# Fitting a nanobody to a DUF6855 protein

A tryptophan sits on a helix among a tyrosine, leucines and glutamates, marking a surface that is part oily and part charged. This surface belongs to the target, a bacterial DUF6855 domain-containing protein, and the binder is a 118-residue nanobody. All structures and binding outcomes here are computed, not measured.

Target sequence: MIQKLYTPSKRKTFHFGFSLDDEFITITTEKGYEHQYLKRALEDLYLWLWEEKQGGWVFLGSTGEENTPQPETVEAWARAKENPIGGFYGITAGRKGRFSSYIPSILEFQGFAEIENKSQNIRMRALSA

Starting nanobody: QVQLVESGGGLVQAGGSLRLSCVVSGSTFGIFMSGWYRQAPGKQRELVAAIVGDRVLKYVDSVKGRFTISKDNAKKTVYLQMNSLKPEDTADYFCNLILQRYGRTDVWGQGTQVTVSS

Predicted structure:
Amino acid sequence: MIQKLYTPSKRKTFHFGFSLDDEFITITTEKGYEHQYLKRALEDLYLWLWEEKQGGWVFLGSTGEENTPQPETVEAWARAKENPIGGFYGITAGRKGRFSSYIPSILEFQGFAEIENKSQNIRMRALSA
Amino acid sequence: QVQLVESGGGLVQAGGSLRLSCVVSGSTFGIFMSGWYRQAPGKQRELVAAIVGDRVLKYVDSVKGRFTISKDNAKKTVYLQMNSLKPEDTADYFCNLILQRYGRTDVWGQGTQVTVSS
């Protein structure tokens, strides 16, 4: 575990690291559960927010893989057939969801995005590089 | 670690062409963004063109249609093809990589001067 961040809600922390082959992000929750996501998600999400959403605000919509995310959210995009990989960026069986609980915080930490948490609905936007 | 070496700058007459090259030495692990910036005397450094992943992200309006950014992953090289050069393009040109190897790391080259005469 090499970096600790807060979730976008600021209620929980998690650790993340990159696989040695540069292909995956490993998330470890406070309870020790692991999620893995394709590392390309960082590039693909940024491009979607910047180009398709034109740097505008997008709600996160975090939910588990068993639940249908609200349309037009980061969570919905992260499992949509129309995204660059045609499905879930999460690859851990039973834990493919909750993309928008972790990945947005990594982009913000790296300075590519801004997260707004002023109410019940958390949203993000891409920042100019 | 990672170092960037630019080449291809020089003196050229208006209307001419140059190709800038930026060779990456070291590991290419975690490259998120590749870009070319320029800085004219007395001005702020500005982004000229950038690639995120395998896609061109943007060109600054003043070079659109005249400049092309590209990369060759096998040669670990980022290019800027500059056509129809104008005196206003005179600047130091800098290659930049943004790496995601844990946190964010920005790597800059030393720059290569482009001078466009009337």
């Amino acid at each position: 575990m090499i970096q600790k961040l807060y979730t976008p809600s600021k209620r929980k922390t998690f650790h993340f690291g990159f696989s040695l082959d540069d292909e995956f992000i490993t998330i470890t929750t406070e309870k020790g559960y692991e999620h893995q996501y394709l590392k390309r998600a960082l590039e693909d999400l940024y491009l979607w927010l910047w180009e398709e959403k034109q740097g505008g605000w997008v709600f996160l919509g975090s939910t588990g893989e068993e639940n249908t995310p609200q349309p037009e959210t980061v969570e919905a995009w992260a499992r949509a057939k129309e995204n660059p990989i045609g499905g879930f960026y999460g690859i851990t069986a039973g834990r493919k969801g909750r993309f928008s609980s972790y990945i947005p915080s990594i982009l913000e930490f790296q300075g590519f995005a801004e997260i707004e948490n002023k109410s019940q609905n958390i949203r993000m936007r891409a920042l100019s590089a | 670690q990672v170092q960037l070496v630019e080449s291809g700058g020089g003196l050229v007459q208006a209307g001419g062409s140059l190709r800038l090259s930026c060779v990456v030495s070291g590991s290419t692990f975690g490259i998120f963004m590749s870009g070319w910036y320029r800085q004219a005397p007395g001005k702020q450094r500005e982004l000229v063109a950038a690639i995120v992943g395998d896609r061109v992200l943007k060109y600054v309006d003043s070079v659109k249609g005249r400049f092309t950014i590209s990369k060759d992953n096998a040669k670990k090289t980022v290019y800027l093809q500059m056509n129809s050069l104008k005196p206003e393009d005179t600047a130091d040109y800098f290659c930049n990589l943004i790496l995601q190897r844990y946190g964010r790391t920005d790597v800059w080259g030393q720059g290569t001067q482009v001078t466009v005469s009337s």

Residues are numbered sequentially along each chain, not by an antibody scheme. Each step alters the working design, the best so far, and is compared with it.

## Step 1: Phe29→Leu and Leu57→Arg

In the binder, Phe29 of CDR1 rests on target Leu20, and Leu57 of CDR2 grazes target Tyr46 and Trp50. True or false: Phe29→Leu with Leu57→Arg weakens predicted binding?

Result: True, it becomes far weaker. No reliable binding position emerges, and both changes are dropped. The lost ring or the new charge could be responsible.

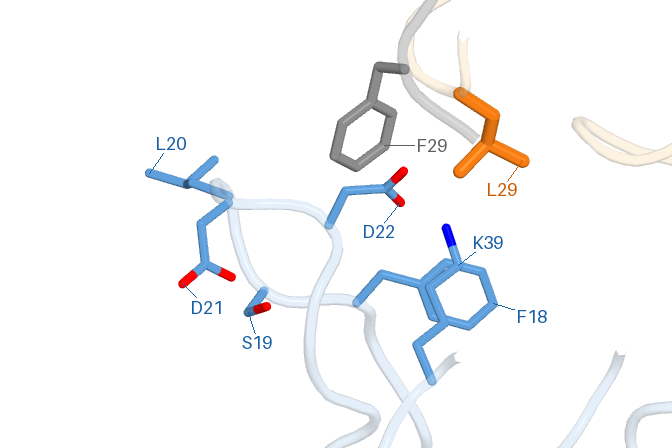
Phe29→Leu overlaid on the earlier pose, with the old side chain gray, the new one orange, and target residues including Leu20 and Asp22 blue. These views use one predicted model apiece and draw its polar contacts as dashes; a bond that most other predictions lack is treated as absent in the text.

## Step 2: Phe32→Ser and Gly53→Asp

Binder Phe32 in CDR1 nestles among target Leu42, Glu43, Tyr46 and Phe112, while Gly53 in CDR2 skims target Glu43. How does Phe32→Ser with Gly53→Asp compare with the working design?

Result: It is predicted to underperform badly and is discarded. The binder cannot be placed with confidence. Serine may leave an oily patch uncovered, and aspartate may repel target Glu43.

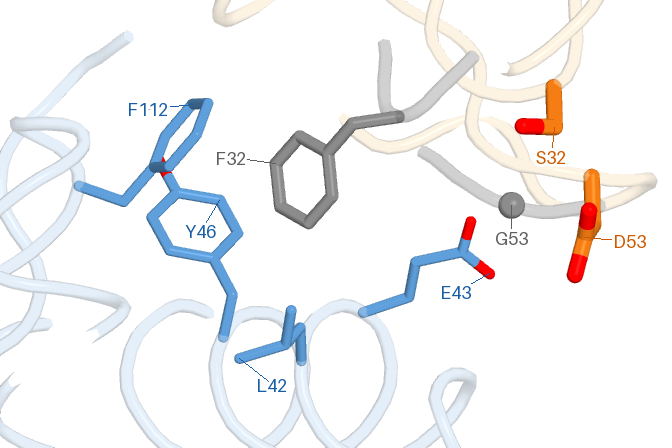
Phe32→Ser and Gly53→Asp overlaid on the earlier pose, beside target Leu42, Glu43, Tyr46 and Phe112.

## Step 3: Phe32→Met and Arg104→Lys

Binder Phe32 fills that same patch, whereas Arg104 in CDR3 has no consistent partner. Judge the variant with Phe32→Met and Arg104→Lys: does predicted binding drop?

Result: Yes, it drops, so neither change stays. Met32 reaches target Leu42, Glu43, Leu107 and Phe112 but misses Tyr46. The binder shifts: its Phe29 gains target Met1, Gln3 and Phe109, while its Ile98 and Gln100 leave target Phe112 and Gln110. A flexible chain may anchor it less well than a ring, though the lysine could also contribute.

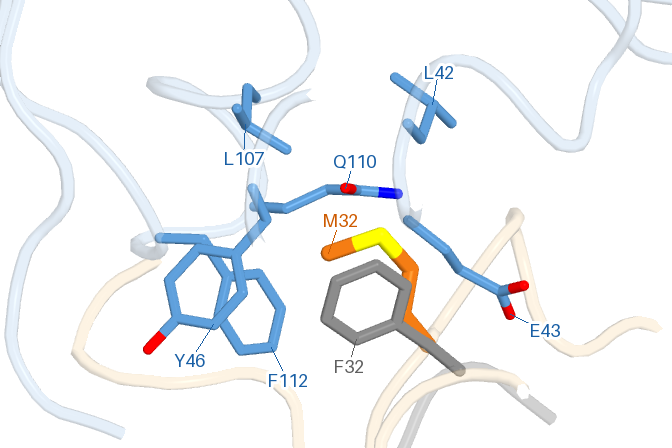
Phe32→Met with target Leu42, Glu43, Tyr46, Leu107 and Phe112.

## Step 4: Leu57→Asp

Binder Leu57 makes only glancing contact with target Tyr46 and Trp50. How does Leu57→Asp look for binding?

Result: Poor; predicted binding deteriorates sharply, and leucine stays. No dependable complex emerges. A carboxylate probably sits badly beside these aromatic rings and the like charge of target Glu51.

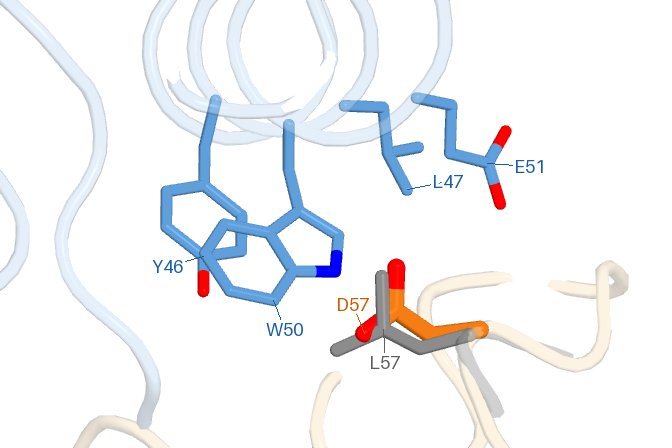
Leu57→Asp overlaid on the earlier pose, near target Tyr46, Leu47, Trp50 and Glu51.

## Step 5: Gly30→Leu and Leu57→Phe

The backbone of binder Gly30 in CDR1 hydrogen-bonds to target Asp22, and binder Leu57 brushes target Tyr46 and Trp50. Is the interaction likely to be reinforced by Gly30→Leu with Leu57→Phe?

Result: No, it is predicted to be severely undermined, and the pair is dropped. The binder's placement becomes uncertain. Leucine may crowd the loop where glycine fits, so the phenylalanine cannot be judged separately.

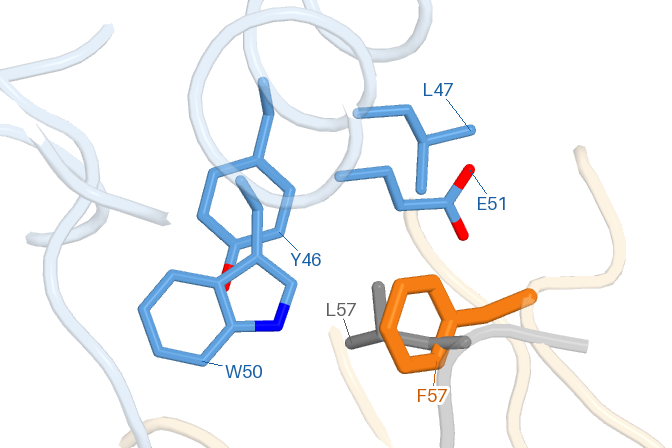
Leu57→Phe with target Tyr46, Leu47, Trp50 and Glu51.

## Step 6: Val52→Ile and Tyr102→Leu

Binder Val52 in CDR2 lies against target Glu43 and Leu47, while Tyr102 in CDR3 makes no lasting contact. Which direction does affinity move with Val52→Ile and Tyr102→Leu?

Result: Upward, in the prediction, and both changes enter the working design. Ile52 keeps valine's partners and adds target Tyr46. Leu102 settles against target Met1, Ile2, Gln3, Phe16 and Phe18, and its backbone hydrogen-bonds to target Gln110. Both plausibly bury more nonpolar surface, though their shares of the gain are unknown.

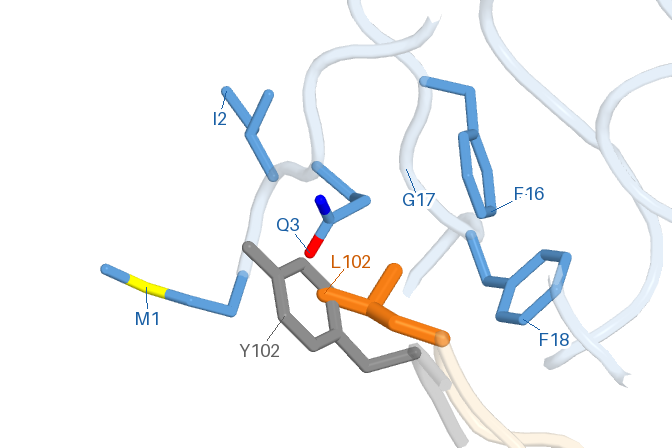
Tyr102→Leu with target Met1, Ile2, Gln3, Phe16 and Phe18.

## Step 7: Leu102→Asn

Binder Leu102 now touches the target's first three residues and its Phe16 and Phe18. True or false: Leu102→Asn weakens predicted binding?

Result: True, it becomes much weaker, so leucine remains. Asn102 only grazes target Phe109, and the binder moves. Its Phe29 gains target Phe18, but its Phe32 and Gln100 lose target Tyr46 and Leu42, respectively. Asparagine is close to leucine in size but polar, which suggests that leucine's aliphatic surface matters here.

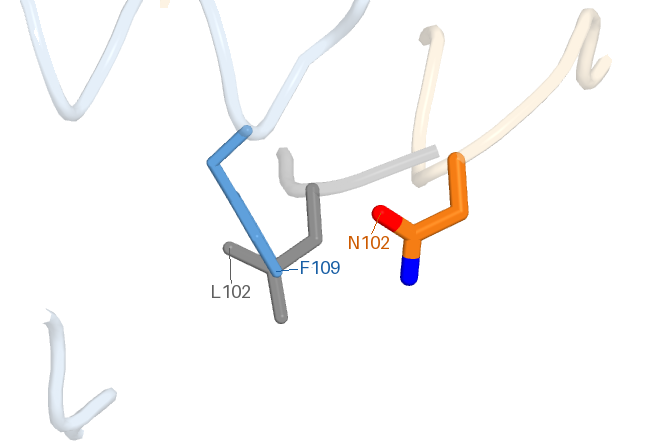
Leu102→Asn near target Phe109, with the previous binder overlaid on the new pose.

## Step 8: Leu57→Tyr

Binder Leu57 sits at the fringe of target Tyr46, Leu47, Trp50 and Glu51. How does Leu57→Tyr compare with the working design?

Result: It is predicted to outperform it and is carried forward. Tyr57 presses against target Tyr46, Trp50 and Ala129, and hydrogen-bonds to Tyr46 and the Ala129 backbone. The ring probably spans a gap that leucine leaves open, bringing its hydroxyl within reach of polar partners.

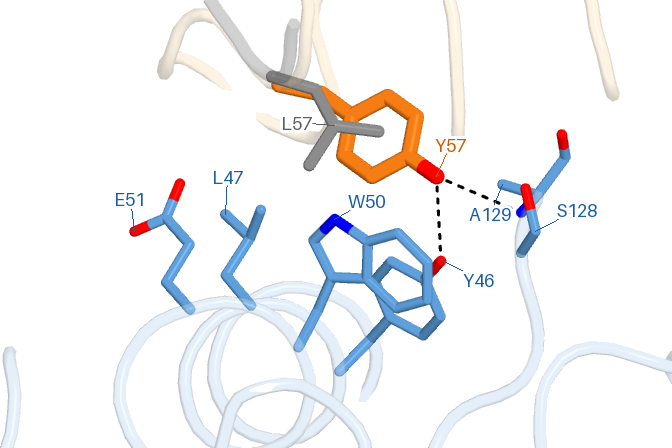
Leu57→Tyr with target Tyr46, Trp50 and Ala129.

## Step 9: Arg104→Lys

Binder Arg104 now lightly brushes target Gln110 and Phe112. Judge the Arg104→Lys variant: does predicted binding drop?

Result: Yes, it drops, and arginine stays. Lys104 leans on target Phe112, but binder Leu102 loses target Phe18 and its backbone bond to target Gln110. Since the charge is preserved, arginine's longer reach or flat guanidinium group may help position CDR3.

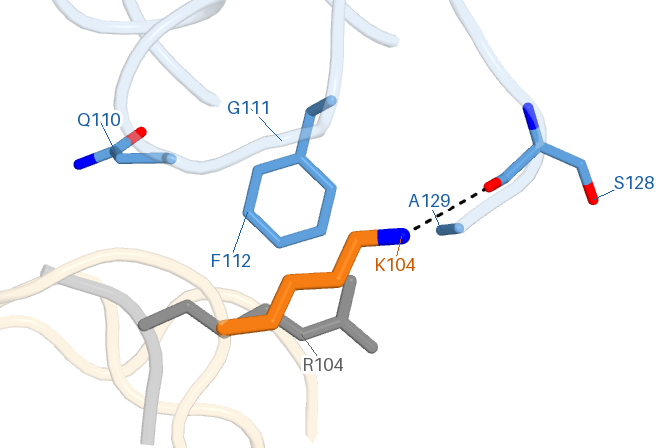
Arg104→Lys with target Gln110, Gly111 and Phe112.

## Step 10: Gln100→Ile and Arg101→Gly

In CDR3, binder Gln100 contacts target Leu42, Gln110 and Phe112, hydrogen-bonding to Gln110. Binder Arg101 just reaches target Phe18. How does Gln100→Ile with Arg101→Gly look for binding?

Result: Promising: predicted binding improves greatly, and both changes are kept. Ile100 fits against target Lys39, Leu42 and Gln110, while the Gly101 backbone hydrogen-bonds to that glutamine. Isoleucine may supply firmer nonpolar contact as glycine lets the loop approach, but neither can be credited alone.

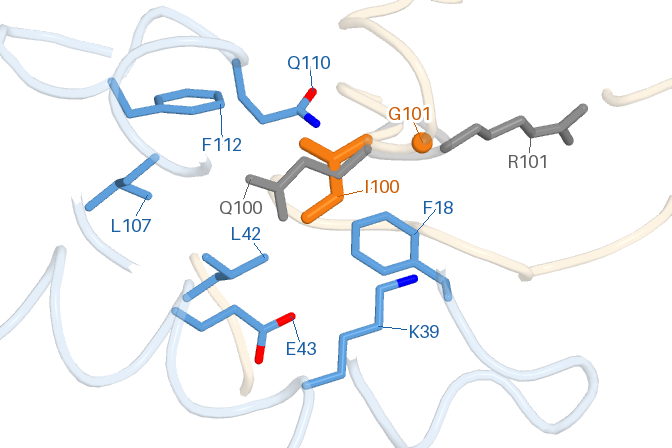
Gln100→Ile and Arg101→Gly with target Phe18, Lys39, Leu42 and Gln110.

## Step 11: Phe32→Thr and Arg55→Asn

Binder Phe32 now contacts target Leu42, Glu43, Tyr46, Leu107 and Phe112. Arg55 in CDR2 lies along target Leu47 and forms a salt bridge with target Glu51. Is the interaction likely to be reinforced by Phe32→Thr with Arg55→Asn?

Result: No, it is predicted to be greatly undermined, and the working design stands. No trustworthy arrangement emerges. The shorter polar residues probably can neither fill the pocket nor replace the charge pair.

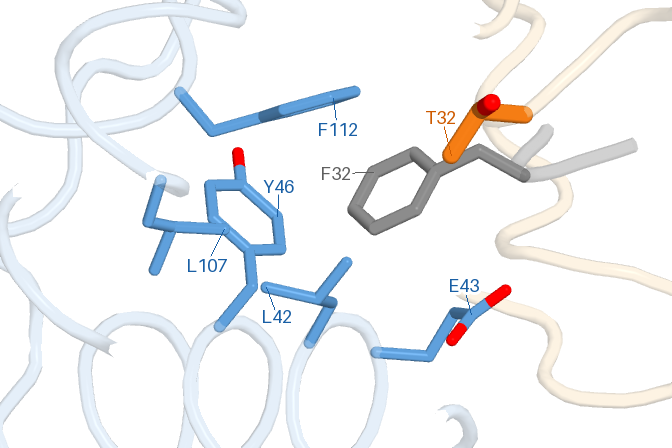
Phe32→Thr with target Leu42, Glu43, Tyr46, Leu107 and Phe112.

## Step 12: Ile100→Ser

Binder Ile100 rests against target Lys39, Leu42 and Gln110. Which direction does affinity move with Ile100→Ser?

Result: Downward, as computed, so isoleucine is retained. Ser100 only skims those residues, along with target Phe18 and Phe112. This suggests that a larger, nonpolar side chain contributes here in its own right.

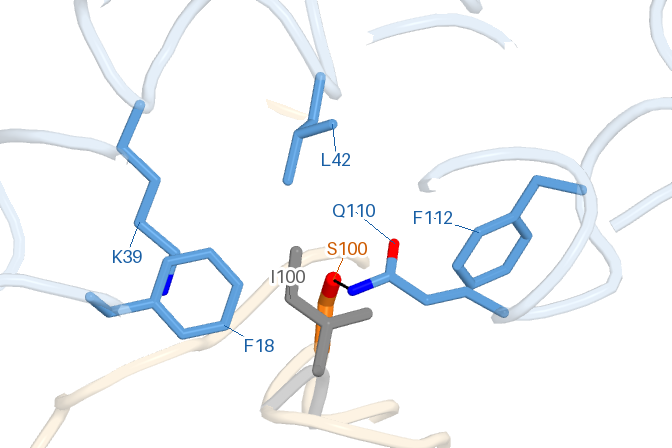
Ile100→Ser with target Lys39, Leu42 and Gln110.

## Step 13: Thr28→Ile

Binder Thr28 in CDR1 makes faint contact with target Asp22. True or false: Thr28→Ile weakens predicted binding?

Result: False; it barely shifts, and the change is not adopted. Ile28 finds no regular partner. Binder Leu102 gains target Gly17, while binder Phe29 loses target Leu20. Position 28 seems too peripheral for this swap to matter.

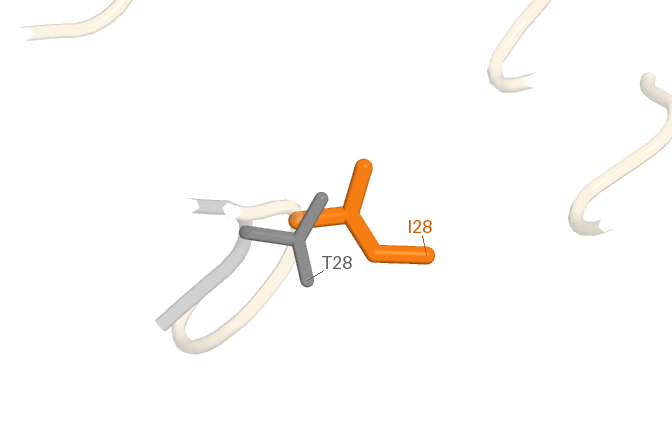
Thr28→Ile, with no target residue close enough to be drawn.

## Step 14: Phe32→Leu and Ile98→Val

Binder Phe32 occupies its pocket and shares target Phe112 with Ile98 of CDR3. How does Phe32→Leu with Ile98→Val compare with the working design?

Result: It is predicted to underperform by a wide margin and is set aside. Leu32 retains only target Glu43 and Phe112, and Val98 scarcely reaches the latter. Binder Phe29 and Gly30 also lose hold of target Asp22. Both replacements are hydrophobic but smaller, so filling the space appears to matter.

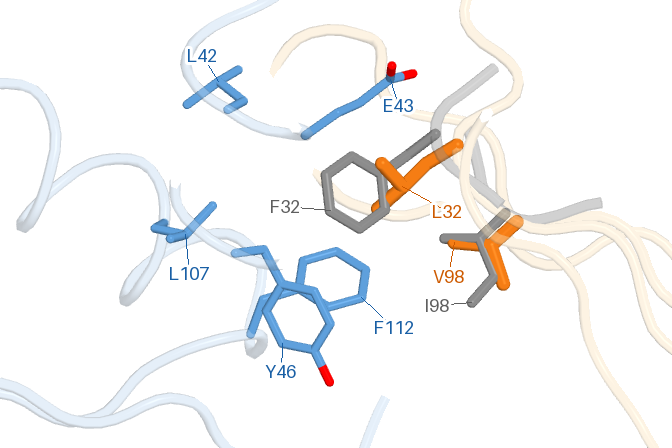
Phe32→Leu and Ile98→Val with target Leu42, Glu43, Tyr46, Leu107 and Phe112.

## Step 15: Phe32→Trp and Val56→Phe

Binder Phe32 sits in the pocket lined by target Tyr46 and Phe112, while Val56 in CDR2 grazes target Glu51. Judge the variant with Phe32→Trp and Val56→Phe: does predicted binding drop?

Result: Yes, it drops steeply, and neither change is kept. Without a reliable placement, contacts cannot explain the loss. Tryptophan may overfill the pocket, or the new phenylalanine may disturb CDR2.

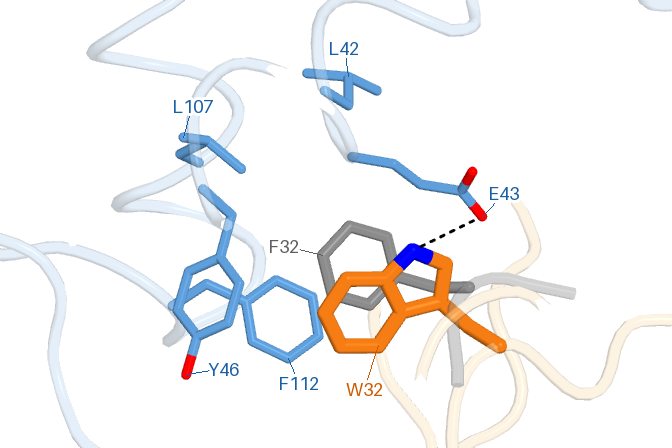
Phe32→Trp with target Leu42, Glu43, Tyr46, Leu107 and Phe112.

## Step 16: Arg55→Val and Tyr57→Met

Binder Arg55 touches target Leu47 and pairs with target Glu51. Binder Tyr57 contacts target Tyr46, Leu47, Trp50 and Ala129, hydrogen-bonding to the first and last. How does Arg55→Val with Tyr57→Met look for binding?

Result: Poor; predicted binding deteriorates, and the pair is dropped. Val55 keeps only target Leu47, and Met57 only target Trp50. Binder Met33 and Tyr37 pick up target Ala129, and the binder's Lys58 backbone bonds to target Glu51, but CDR1 loses its contact with target Leu20 and its bond to Asp22. The gains apparently do not repay the missing salt bridge and hydrogen bonds.

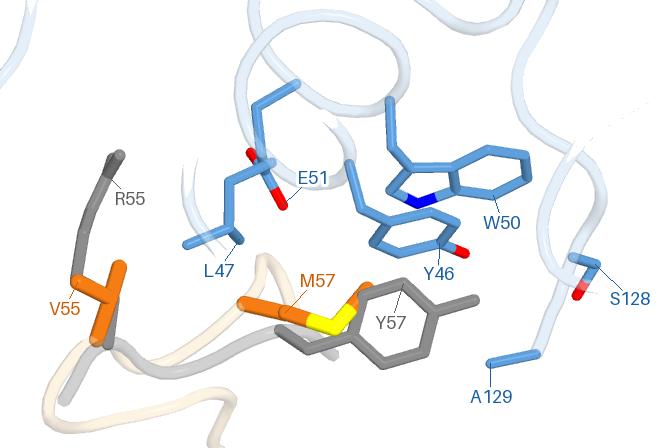
Arg55→Val and Tyr57→Met with target Tyr46, Leu47, Trp50, Glu51 and Ala129.

## Step 17: Gly30→Ser and Tyr57→Pro

Binder Gly30 bonds through its backbone to target Asp22, and binder Tyr57 bridges the target's Tyr46, Trp50 and Ala129. Is the interaction likely to be reinforced by Gly30→Ser with Tyr57→Pro?

Result: No, it is predicted to be undermined, and the working design stands. Ser30 hydrogen-bonds to target Lys39, while Pro57 has no stable partner. Binder Met33 and Tyr37 gain target Ala129, and the binder's own Leu47 meets target Trp50. However, binder Phe29 leaves target Leu20 and Asp22, and binder Arg55 loses its salt bridge. Proline may distort CDR2 besides removing the ring, though serine could share the blame.

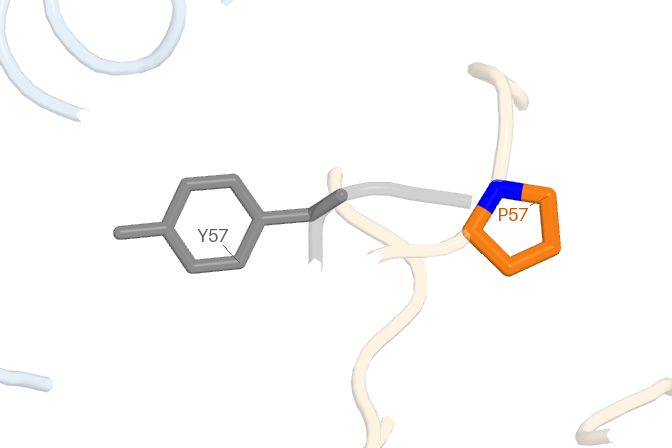
Tyr57→Pro, with the previous binder overlaid on the new pose and no target residue close enough to be drawn.

## The resulting design

The best design comes from step 10 and carries Val52→Ile, Leu57→Tyr, Gln100→Ile, Arg101→Gly and Tyr102→Leu. It is predicted to bind far better than the start, with a confidently modelled interface.

Final sequence: QVQLVESGGGLVQAGGSLRLSCVVSGSTFGIFMSGWYRQAPGKQRELVAAIIGDRVYKYVDSVKGRFTISKDNAKKTVYLQMNSLKPEDTADYFCNLILIGLGRTDVWGQGTQVTVSS

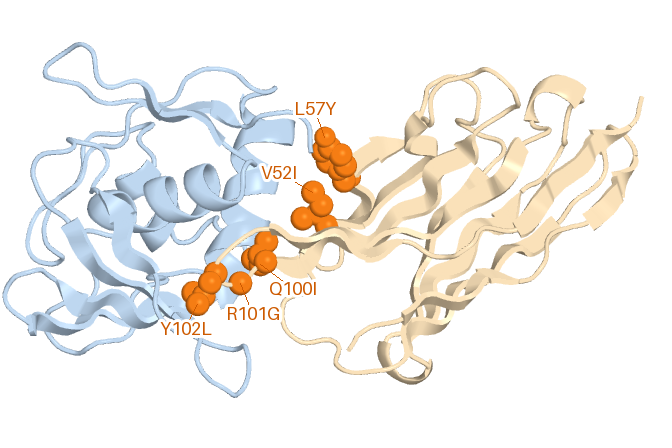
The whole final complex, with the target pale blue, the binder pale orange and side chains that differ from the start as orange spheres.

## What this target wants from a binder

In CDR1, the predictions favor phenylalanine at binder position 32, seated among target Leu42, Glu43, Tyr46, Leu107 and Phe112. Every replacement fares worse, although each comes with a second change. Binder Phe29 and the Gly30 backbone hold the target loop bearing Leu20 and Asp22.

In CDR2, they favor residues that match the target helix: aliphatic Ile52 against its side, positive Arg55 opposite target Glu51, and Tyr57, offering both a ring and a hydroxyl to target Tyr46, Trp50 and Ala129.

In CDR3, they favor branched nonpolar side chains, with Ile98 on target Phe112, Ile100 on target Leu42 and Leu102 at the target's N-terminus. Binder Gly101 and Arg104 add backbone hydrogen bonds to target Gln110.

The predictions argue against a negative charge at binder position 57, small polar residues at 100 or 102, lysine at 104, and probably any shrinking or enlarging of the ring at 32.